The starting design is a 125-residue nanobody modelled against ribosomal RNA small subunit methyltransferase D. It sits with its CDR3 loop along one of the target's strands, reaching across to a neighbouring helix. Every effect on binding described here comes from computation on predicted structures, with no experiment behind it.

The target sequence is: MKIIAGDAKNKRIKSRKGTDTRPTLGSMKESLFSIIAPYVPDSVFLDLFSGSGSISLEALSRGAKRAVMIEKDTEALKYIIENVNTLEYEDRCRAYKNDALRAIEILGRKGEKFDIIFMDPPYKEEICTRVIKAIEKNGILADGGLIISEHHVFEELEEEIGEFKRADERKYGKKCITFYTR

The starting nanobody sequence is: DVQLVESGGGSVQAGGSLRLSCAASGKTFSIKAMGWFRQAPGKEREGVAAGSRSSGSTYYADSVKGRFTVSLDNAENTVYLQMNSLKPEDTALYYCAAGTRDSRNGLLRGLYDYWGQGTQVTVSS

A model of the two together, with the target as the first chain:
Amino acid sequence: MKIIAGDAKNKRIKSRKGTDTRPTLGSMKESLFSIIAPYVPDSVFLDLFSGSGSISLEALSRGAKRAVMIEKDTEALKYIIENVNTLEYEDRCRAYKNDALRAIEILGRKGEKFDIIFMDPPYKEEICTRVIKAIEKNGILADGGLIISEHHVFEELEEEIGEFKRADERKYGKKCITFYTR
Amino acid sequence: DVQLVESGGGSVQAGGSLRLSCAASGKTFSIKAMGWFRQAPGKEREGVAAGSRSSGSTYYADSVKGRFTVSLDNAENTVYLQMNSLKPEDTALYYCAAGTRDSRNGLLRGLYDYWGQGTQVTVSS
Repeated sequence: MKIIAGDAKNKRIKSRKGTDTRPTLGSMKESLFSIIAPYVPDSVFLDLFSGSGSISLEALSRGAKRAVMIEKDTEALKYIIENVNTLEYEDRCRAYKNDALRAIEILGRKGEKFDIIFMDPPYKEEICTRVIKAIEKNGILADGGLIISEHHVFEELEEEIGEFKRADERKYGKKCITFYTR
Repeated sequence: DVQLVESGGGSVQAGGSLRLSCAASGKTFSIKAMGWFRQAPGKEREGVAAGSRSSGSTYYADSVKGRFTVSLDNAENTVYLQMNSLKPEDTALYYCAAGTRDSRNGLLRGLYDYWGQGTQVTVSS
């Protein structure tokens, strides 16, 4: 799996076998970053379900200022750390073993603000909506910030969730990427 | 309501320049952002460049950065797109767009409430 653009272009990152090797996943990442290109430079990026860190590391390569990666799986976190070291991004990011909702509460208590918040949770029980409500409650989205939800096409997200309004939605087979702003 | 009228499209050879303009009329006091989107055959409409009327900030798609310049004339309710160093892949129908939310959110198409009918730009080799 490779970084597509930026200062780490074409560098390889490791992931769990069989999770990030499909060609359609790379096409979706390229499309996402084409859409959000104006937001990424100098941004503070939060990835709430980071997996191998692919999305956050791509953002850093494209000029994001910092990234915070949340992942509750110990093995996935190991790959995140390995990939951060390979790309020499240790000074620009942090990875935490935590549940996404708990991490949002902690980040909110610390007064942290993020320009871009990304989530790709497992498909179940309206978890995207629950996370977006937690982001609002804990006040972690910076002014002019962007919330990005990757979700299954069958998980229909509302046009408005609290103070956030849907700003775009793109479909990629059985997956959607939905964008929210204030 | 708001009406948008584009002009300035046409045909040029690669490396050439074009300048698009779009005038807004109607209830223009509600407009917070204006910008340009484009649609090539078989592709989805994509953001090109946009500007905020309140902050003066501008946003560009990576594919046009350094070649295109967006500017707003708030007194005339007009947005311009200066397109330099044009490439065949810039060939598309270019749409003017205006929105009532701050364009600080960039080039997301759902932020724009009003759209022009489009002006064709064709760049030949």

Residues are numbered sequentially along each chain, with no antibody numbering scheme. At the target's strand, the binder's Gly110 makes a backbone-to-backbone hydrogen bond with Ala167, and Leu111 rests against the same residue. The binder's Leu108 lies against Ala167, Asp168 and Phe179, while its Arg109 forms a salt bridge with Asp168, close to the like charge of Arg170.

Earlier in the loop, the binder's Arg101 leans on the target's Lys165 and hydrogen-bonds to Thr181, and its Arg104 touches Gly144. At the helix, the backbones of the binder's Asn105 and Gly106 hydrogen-bond to the target's Tyr39, and framework residue Asp62 meets Ala37. Each round edits the running best, initially this design.

Round 1 puts tyrosine in place of Leu108 and tryptophan in place of Leu111. Modelling suggests that the binder loses much of its affinity for the target. Both leucines lie against the target's Ala167, and two aromatic rings may be too bulky there. The variant cannot be placed reliably on the target, so this is only an inference.

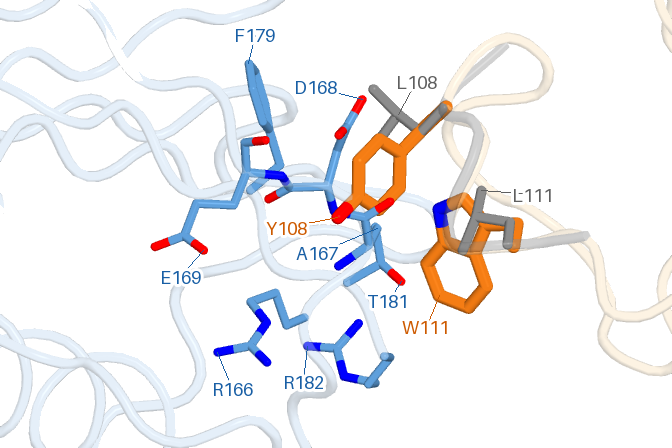
Tyr108 and Trp111 laid onto the earlier pose near the target's Ala167 and Phe179, with old side chains gray, new ones orange and target residues blue. Dashes in these pictures mark polar contacts in a single prediction; the discussion ignores those that don't recur across predictions.

Round 2 tries asparagine in place of Lys32 and tryptophan in place of Arg101. Seemingly, this variant's predicted affinity is far lower than that of the running best. Lys32, in CDR1, has no steady target contact, whereas Arg101 reaches the target's Lys165 and Thr181. With no dependable model of the new complex, the loss cannot be assigned to either edit.

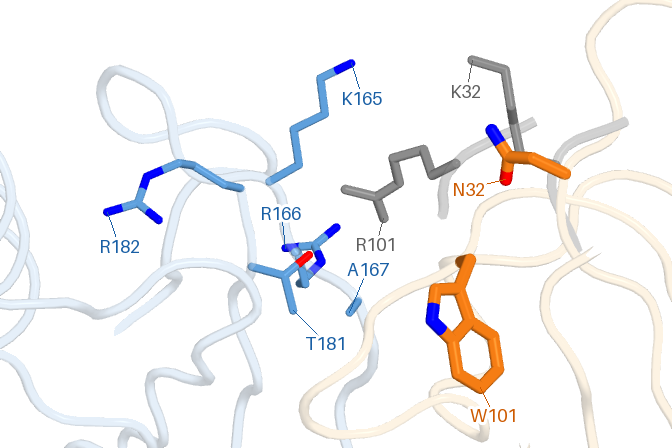
The edits to Trp101 and Asn32 laid onto the earlier pose, with the target's Lys165, Thr181 and Arg182.

Round 3 has lysine in place of Arg101 and asparagine in place of Arg104. According to the prediction, it binds far worse than the running best, and its position is uncertain. Lysine keeps the charge but not arginine's broad, flat tip, and asparagine is much shorter, so the contacts with the target's Thr181 and Gly144 could both suffer.

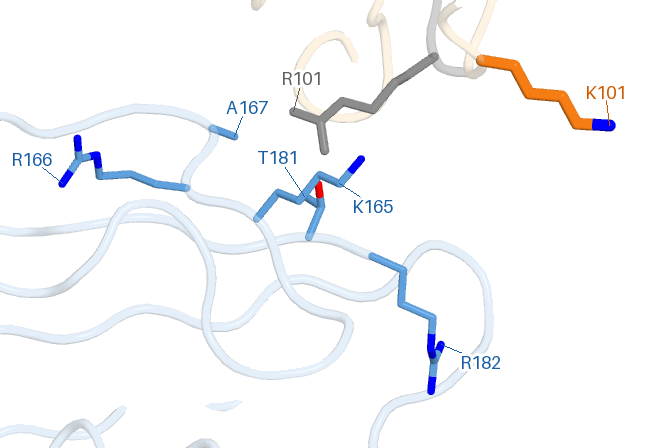
Lysine in place of Arg101, near the target's Lys165 and Thr181.

In round 4, with glycine in place of Arg101 and lysine in place of Arg109, the computed association is disfavored relative to the running best. Glycine leaves no side chain to meet the target's Lys165, and lysine may pair with Asp168 less well than arginine does. No trustworthy arrangement emerges to test either idea.

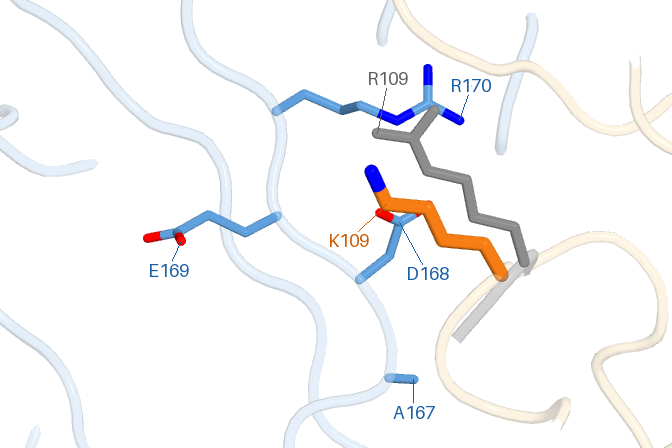
Lysine in place of Arg109, near the target's Asp168 and Arg170.

Round 5 makes a single edit, aspartate in place of Leu108, and modelling suggests that the binder loses affinity. The variant finds no well-defined position. A likely cause is that a carboxylate, which is costly to strip of water, replaces a nonpolar group beside the target's Phe179 and the already negative Asp168.

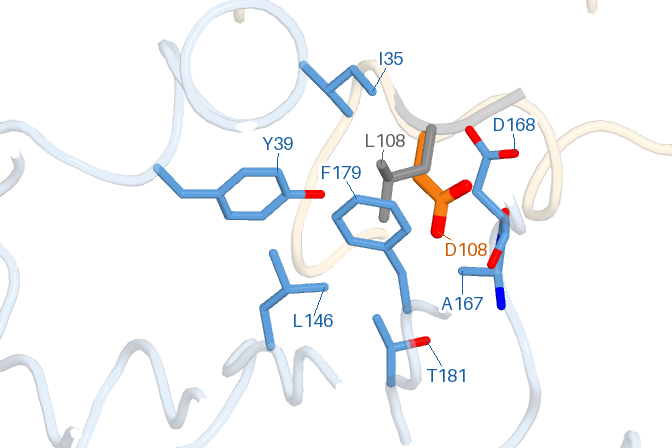
Asp108 laid onto the earlier pose, near the target's Ala167, Asp168 and Phe179.

Round 6 places histidine in place of Arg104 and leucine in place of Gly110. The predicted affinity appears far lower than that of the running best, with no clear docking. Gly110 pairs its backbone with the target's Ala167, and a side chain there could crowd the strand, though the edit beside the target's Gly144 may also matter.

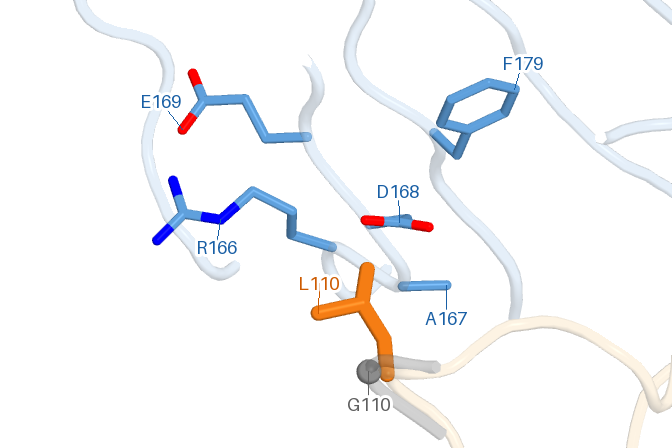
Leu110 laid onto the earlier pose, beside the target's Arg166, Ala167 and Asp168.

Round 7 brings valine in place of Thr100 and valine in place of Gly106. According to the prediction, the variant binds better than the running best. Position 100 has no steady target contact before or after, and Val106 keeps the backbone hydrogen bond to the target's Tyr39.

The differences lie elsewhere. The binder's Tyr59 now meets Tyr39, and Arg101 hydrogen-bonds to the backbones of the target's Lys165 and Thr181, while Asn105 leaves Thr181. Valine restricts a backbone far more than glycine does, so a steadier loop is one possible explanation. Both edits are carried forward.

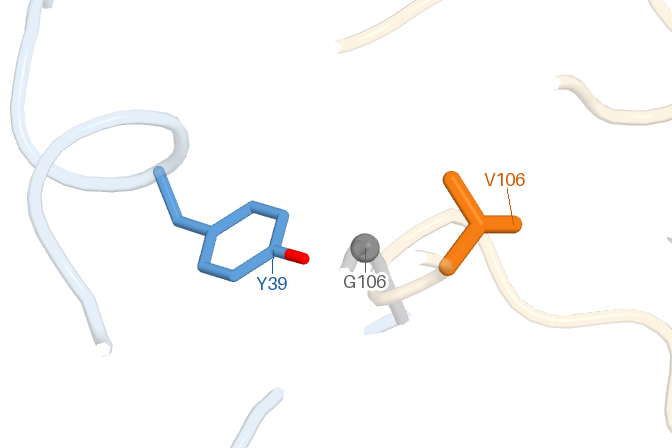
Valine in place of Gly106, beside the target's Tyr39.

In round 8, with phenylalanine in place of Tyr59 and valine in place of Leu108, the modelled association is strongly disfavored. In the running best, Tyr59 of CDR2 rests on the target's Pro38 and Tyr39, and Leu108 now lies against Leu146 and Ala167. Losing a hydroxyl from one and reach from the other could loosen both patches, but the variant's placement is too uncertain to say.

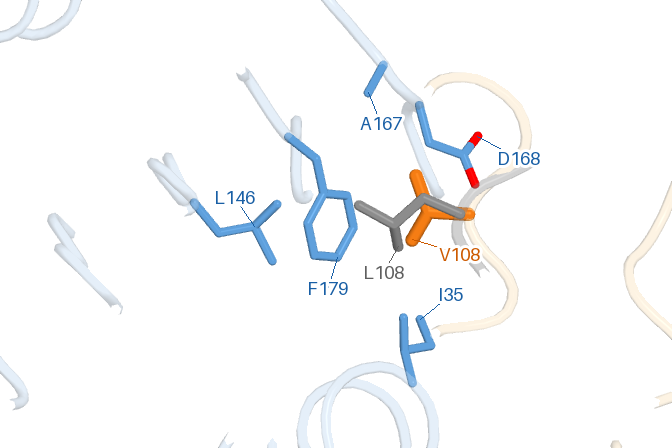
Valine in place of Leu108, near the target's Leu146, Ala167 and Phe179.

Round 9 combines histidine in place of Arg104 with tryptophan in place of Leu108. Modelling suggests a large loss of affinity and yields no reliable complex. Arg104 by now forms a salt bridge with the target's Asp115, which a shorter, mostly neutral histidine is unlikely to keep. Tryptophan may also overfill the space beside the target's Leu146.

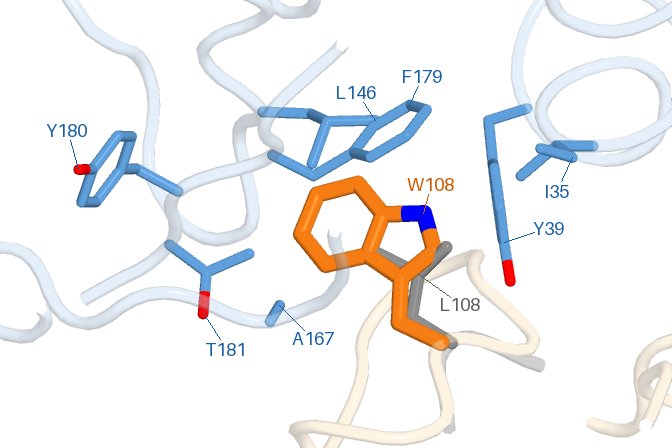
Trp108 laid onto the earlier pose, near the target's Ile35, Leu146 and Phe179.

Round 10 tries asparagine in place of Ser103 and tyrosine in place of Leu108. The computed affinity seems far lower than that of the running best, and the binder's position is unresolved. Ser103 only grazes the target's Thr181, whereas Leu108 occupies a nonpolar patch at Leu146 and Ala167. Suspicion falls on the tyrosine, although this pair alone cannot settle it.

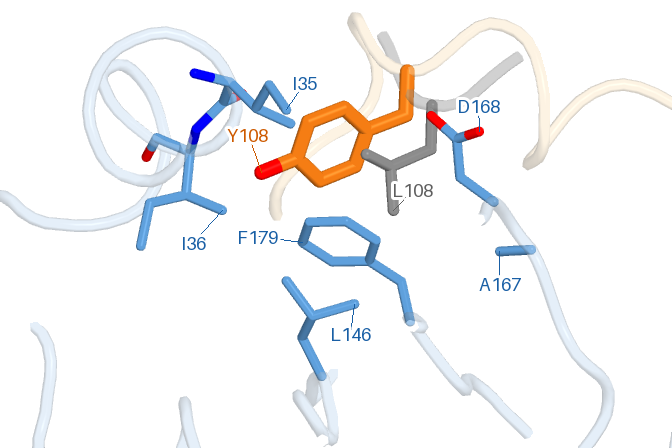
Tyrosine in place of Leu108, near the target's Ile35, Leu146 and Phe179.

Round 11 has leucine in place of Tyr59 and tyrosine in place of Arg104. According to the prediction, it binds far worse than the running best. The edits remove the ring that meets the target's Pro38 and Tyr39 and the charge that pairs with Asp115. Either could matter, and the model offers no firm replacement contacts.

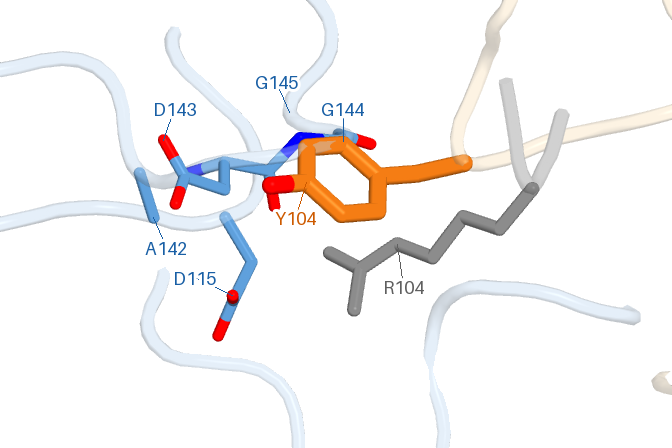
Tyr104 laid onto the earlier pose, near the target's Asp115 and Gly144.

In round 12, with only asparagine in place of Ser103, the predicted association is favored over the running best. Where serine scarcely reached, the longer amide settles against the target's Thr181 and hydrogen-bonds to the backbone of Arg182. The binder's Asn105 regains Thr181, although Arg101 gives up its two hydrogen bonds to the target's backbone. Asn103 is carried forward, and its benefit here points to Tyr108 as the liability in round 10.

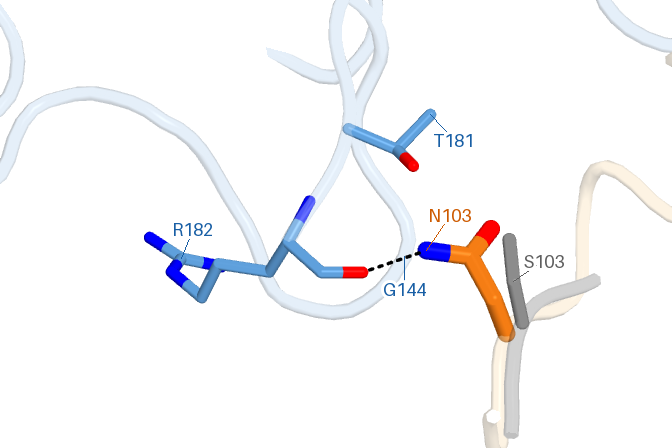
Asparagine in place of Ser103, near the target's Thr181 and Arg182.

Round 13 puts tryptophan in place of Arg101 and phenylalanine in place of Asn105. Modelling suggests that the binder gains affinity. Arg101 was touching only the target's Lys165, whereas Trp101 spreads over Lys165, Arg166, Ala167, Thr181 and Arg182 and hydrogen-bonds to the Arg182 backbone. Phe105 gives up asparagine's hydrogen bond to the target's Gly144 but covers Tyr39, Gly144, Gly145, Leu146 and Thr181.

Broad rings plausibly suit this surface, where glycines leave the backbone exposed and long side chains offer nonpolar stems. The binder's Leu108 also regains the target's Asp168, while Arg104 loses its salt bridge. Both edits are carried forward, with neither isolated. Trp101 was also in the weak variant of round 2, so its effect apparently depends on the accompanying residues.

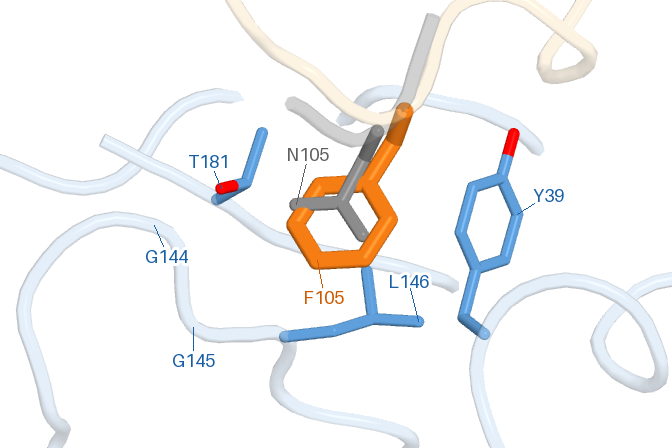
Phenylalanine in place of Asn105, among the target's Tyr39, Gly144, Leu146 and Thr181.

Round 14 tries leucine in place of Asn103 and alanine in place of Val106. The predicted affinity appears far lower, and the complex is no longer well defined. Leucine is close to asparagine in size but cannot make its side-chain hydrogen bonds at the target's Thr181 and Arg182. Alanine could still offer its backbone to Tyr39, but may steady the loop less than valine.

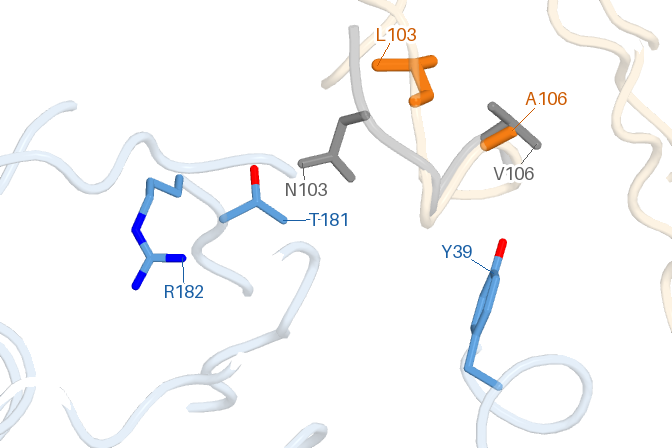
The edits to Leu103 and Ala106, with the target's Tyr39, Thr181 and Arg182.

Round 15 has serine in place of Phe29 and aspartate in place of Ser55. According to the prediction, it binds much like the running best. Neither position, in CDR1 and CDR2 respectively, has a steady target contact before or after, which fits the lack of effect. The edits are not kept.

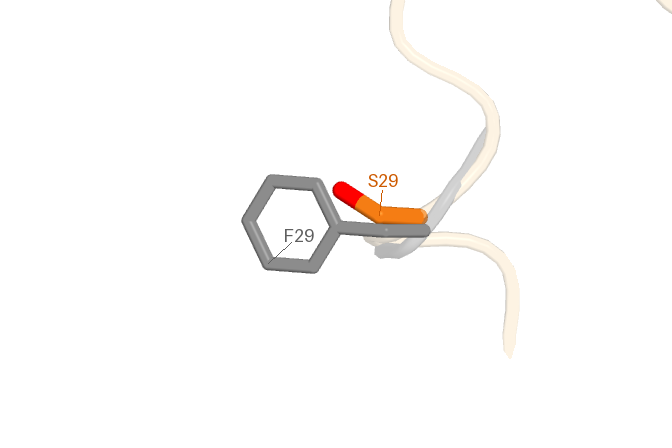
Serine in place of Phe29, with no target residue close enough to draw.

In round 16, with serine in place of Asn103 and histidine in place of Arg104, the computed association is disfavored relative to the running best. His104 keeps arginine's hydrogen bond to the target's Gly144 backbone and adds contact with Tyr39 and Gly144. Ser103, however, loses the hydrogen bonds to Thr181 and Arg182 and only brushes Thr181. Together with round 12, this makes serine the likelier cause.

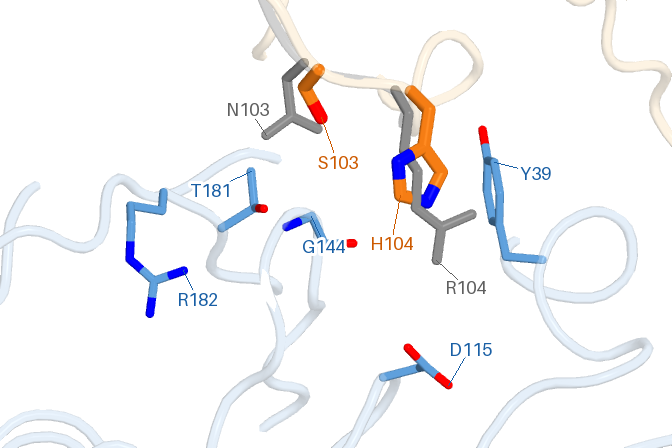
His104 and Ser103, with the target's Tyr39, Gly144, Thr181 and Arg182.

Round 17 pairs aspartate in place of Tyr59 with leucine in place of Gly110, and modelling suggests a large loss of affinity. Asp59 touches the target's Pro38 instead of Tyr39, and the binder's Asn103 no longer nestles against Thr181. Leu110 keeps the backbone bond to Ala167 and adds contact along Arg166 to Asp168. Those additions evidently do not compensate, whether the cost is the missing ring or strain at the former glycine.

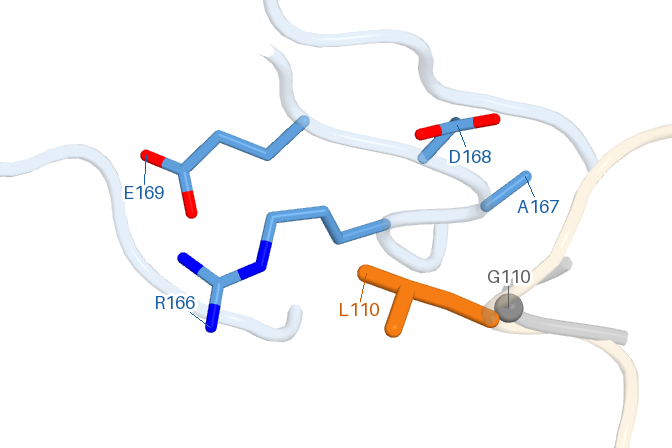
Leucine in place of Gly110, beside the target's Arg166, Ala167 and Asp168.

Round 18 brings arginine in place of Ser52 and aspartate in place of Ser55. The predicted affinity seems higher than that of the running best. Neither CDR2 position steadily touches the target before or after, while the binder's Asn103 loses its contacts with Thr181 and Leu108 leaves Asp168. The contacts do not explain the gain. Both edits are carried forward.

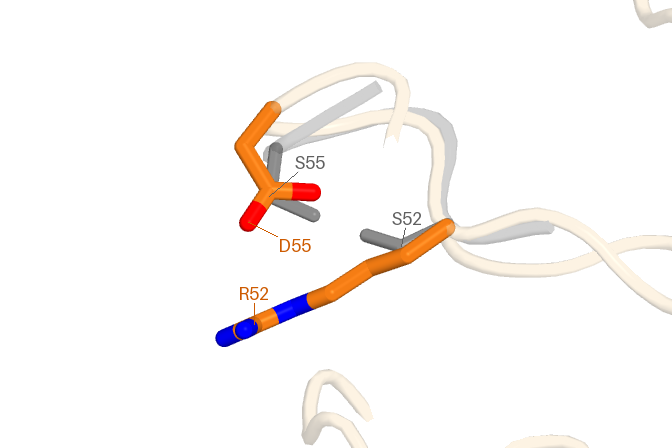
Arg52 and Asp55 in place of the two serines, with no target residue close enough to draw.

The best design overall is that of round 18, carrying Arg52, Asp55, Val100, Trp101, Asn103, Phe105 and Val106. It is predicted to bind far better than the starting design, and its interface is modelled with confidence.

Its sequence is: DVQLVESGGGSVQAGGSLRLSCAASGKTFSIKAMGWFRQAPGKEREGVAAGRRSDGSTYYADSVKGRFTVSLDNAENTVYLQMNSLKPEDTALYYCAAGVWDNRFVLLRGLYDYWGQGTQVTVSS

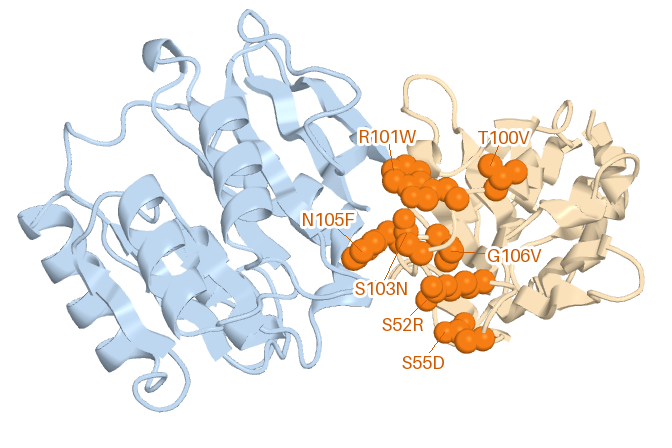
The final complex, with the target pale blue, the binder pale orange and side chains that differ from the start as orange spheres.

The predictions favor a binder whose CDR3 bridges the target's Lys165 to Arg170 strand and its Tyr39 helix. Large aromatic side chains suit positions 101 and 105 as a pair, with tryptophan over the target's Lys165 to Ala167 and phenylalanine between Tyr39 and Leu146. Position 103 favors asparagine, which reaches the Arg182 backbone, and position 108 favors leucine beside Ala167.

Around these, the preferred design keeps Arg109 paired with the target's Asp168, Arg104 at Gly144 and Tyr59 against Tyr39. Backbone hydrogen bonds tie Gly110 to the target's Ala167, and Val106 and Leu107 to Tyr39. Arg52 and Asp55 are favored together, for no evident reason at the interface.

The predictions argue most clearly against aspartate or tyrosine at 108 and serine at 103. Other replacements of Leu108, like all those of Tyr59, Arg104, Arg109 and Gly110, also appear only in weaker variants, but always alongside a second edit, so those cautions are less certain.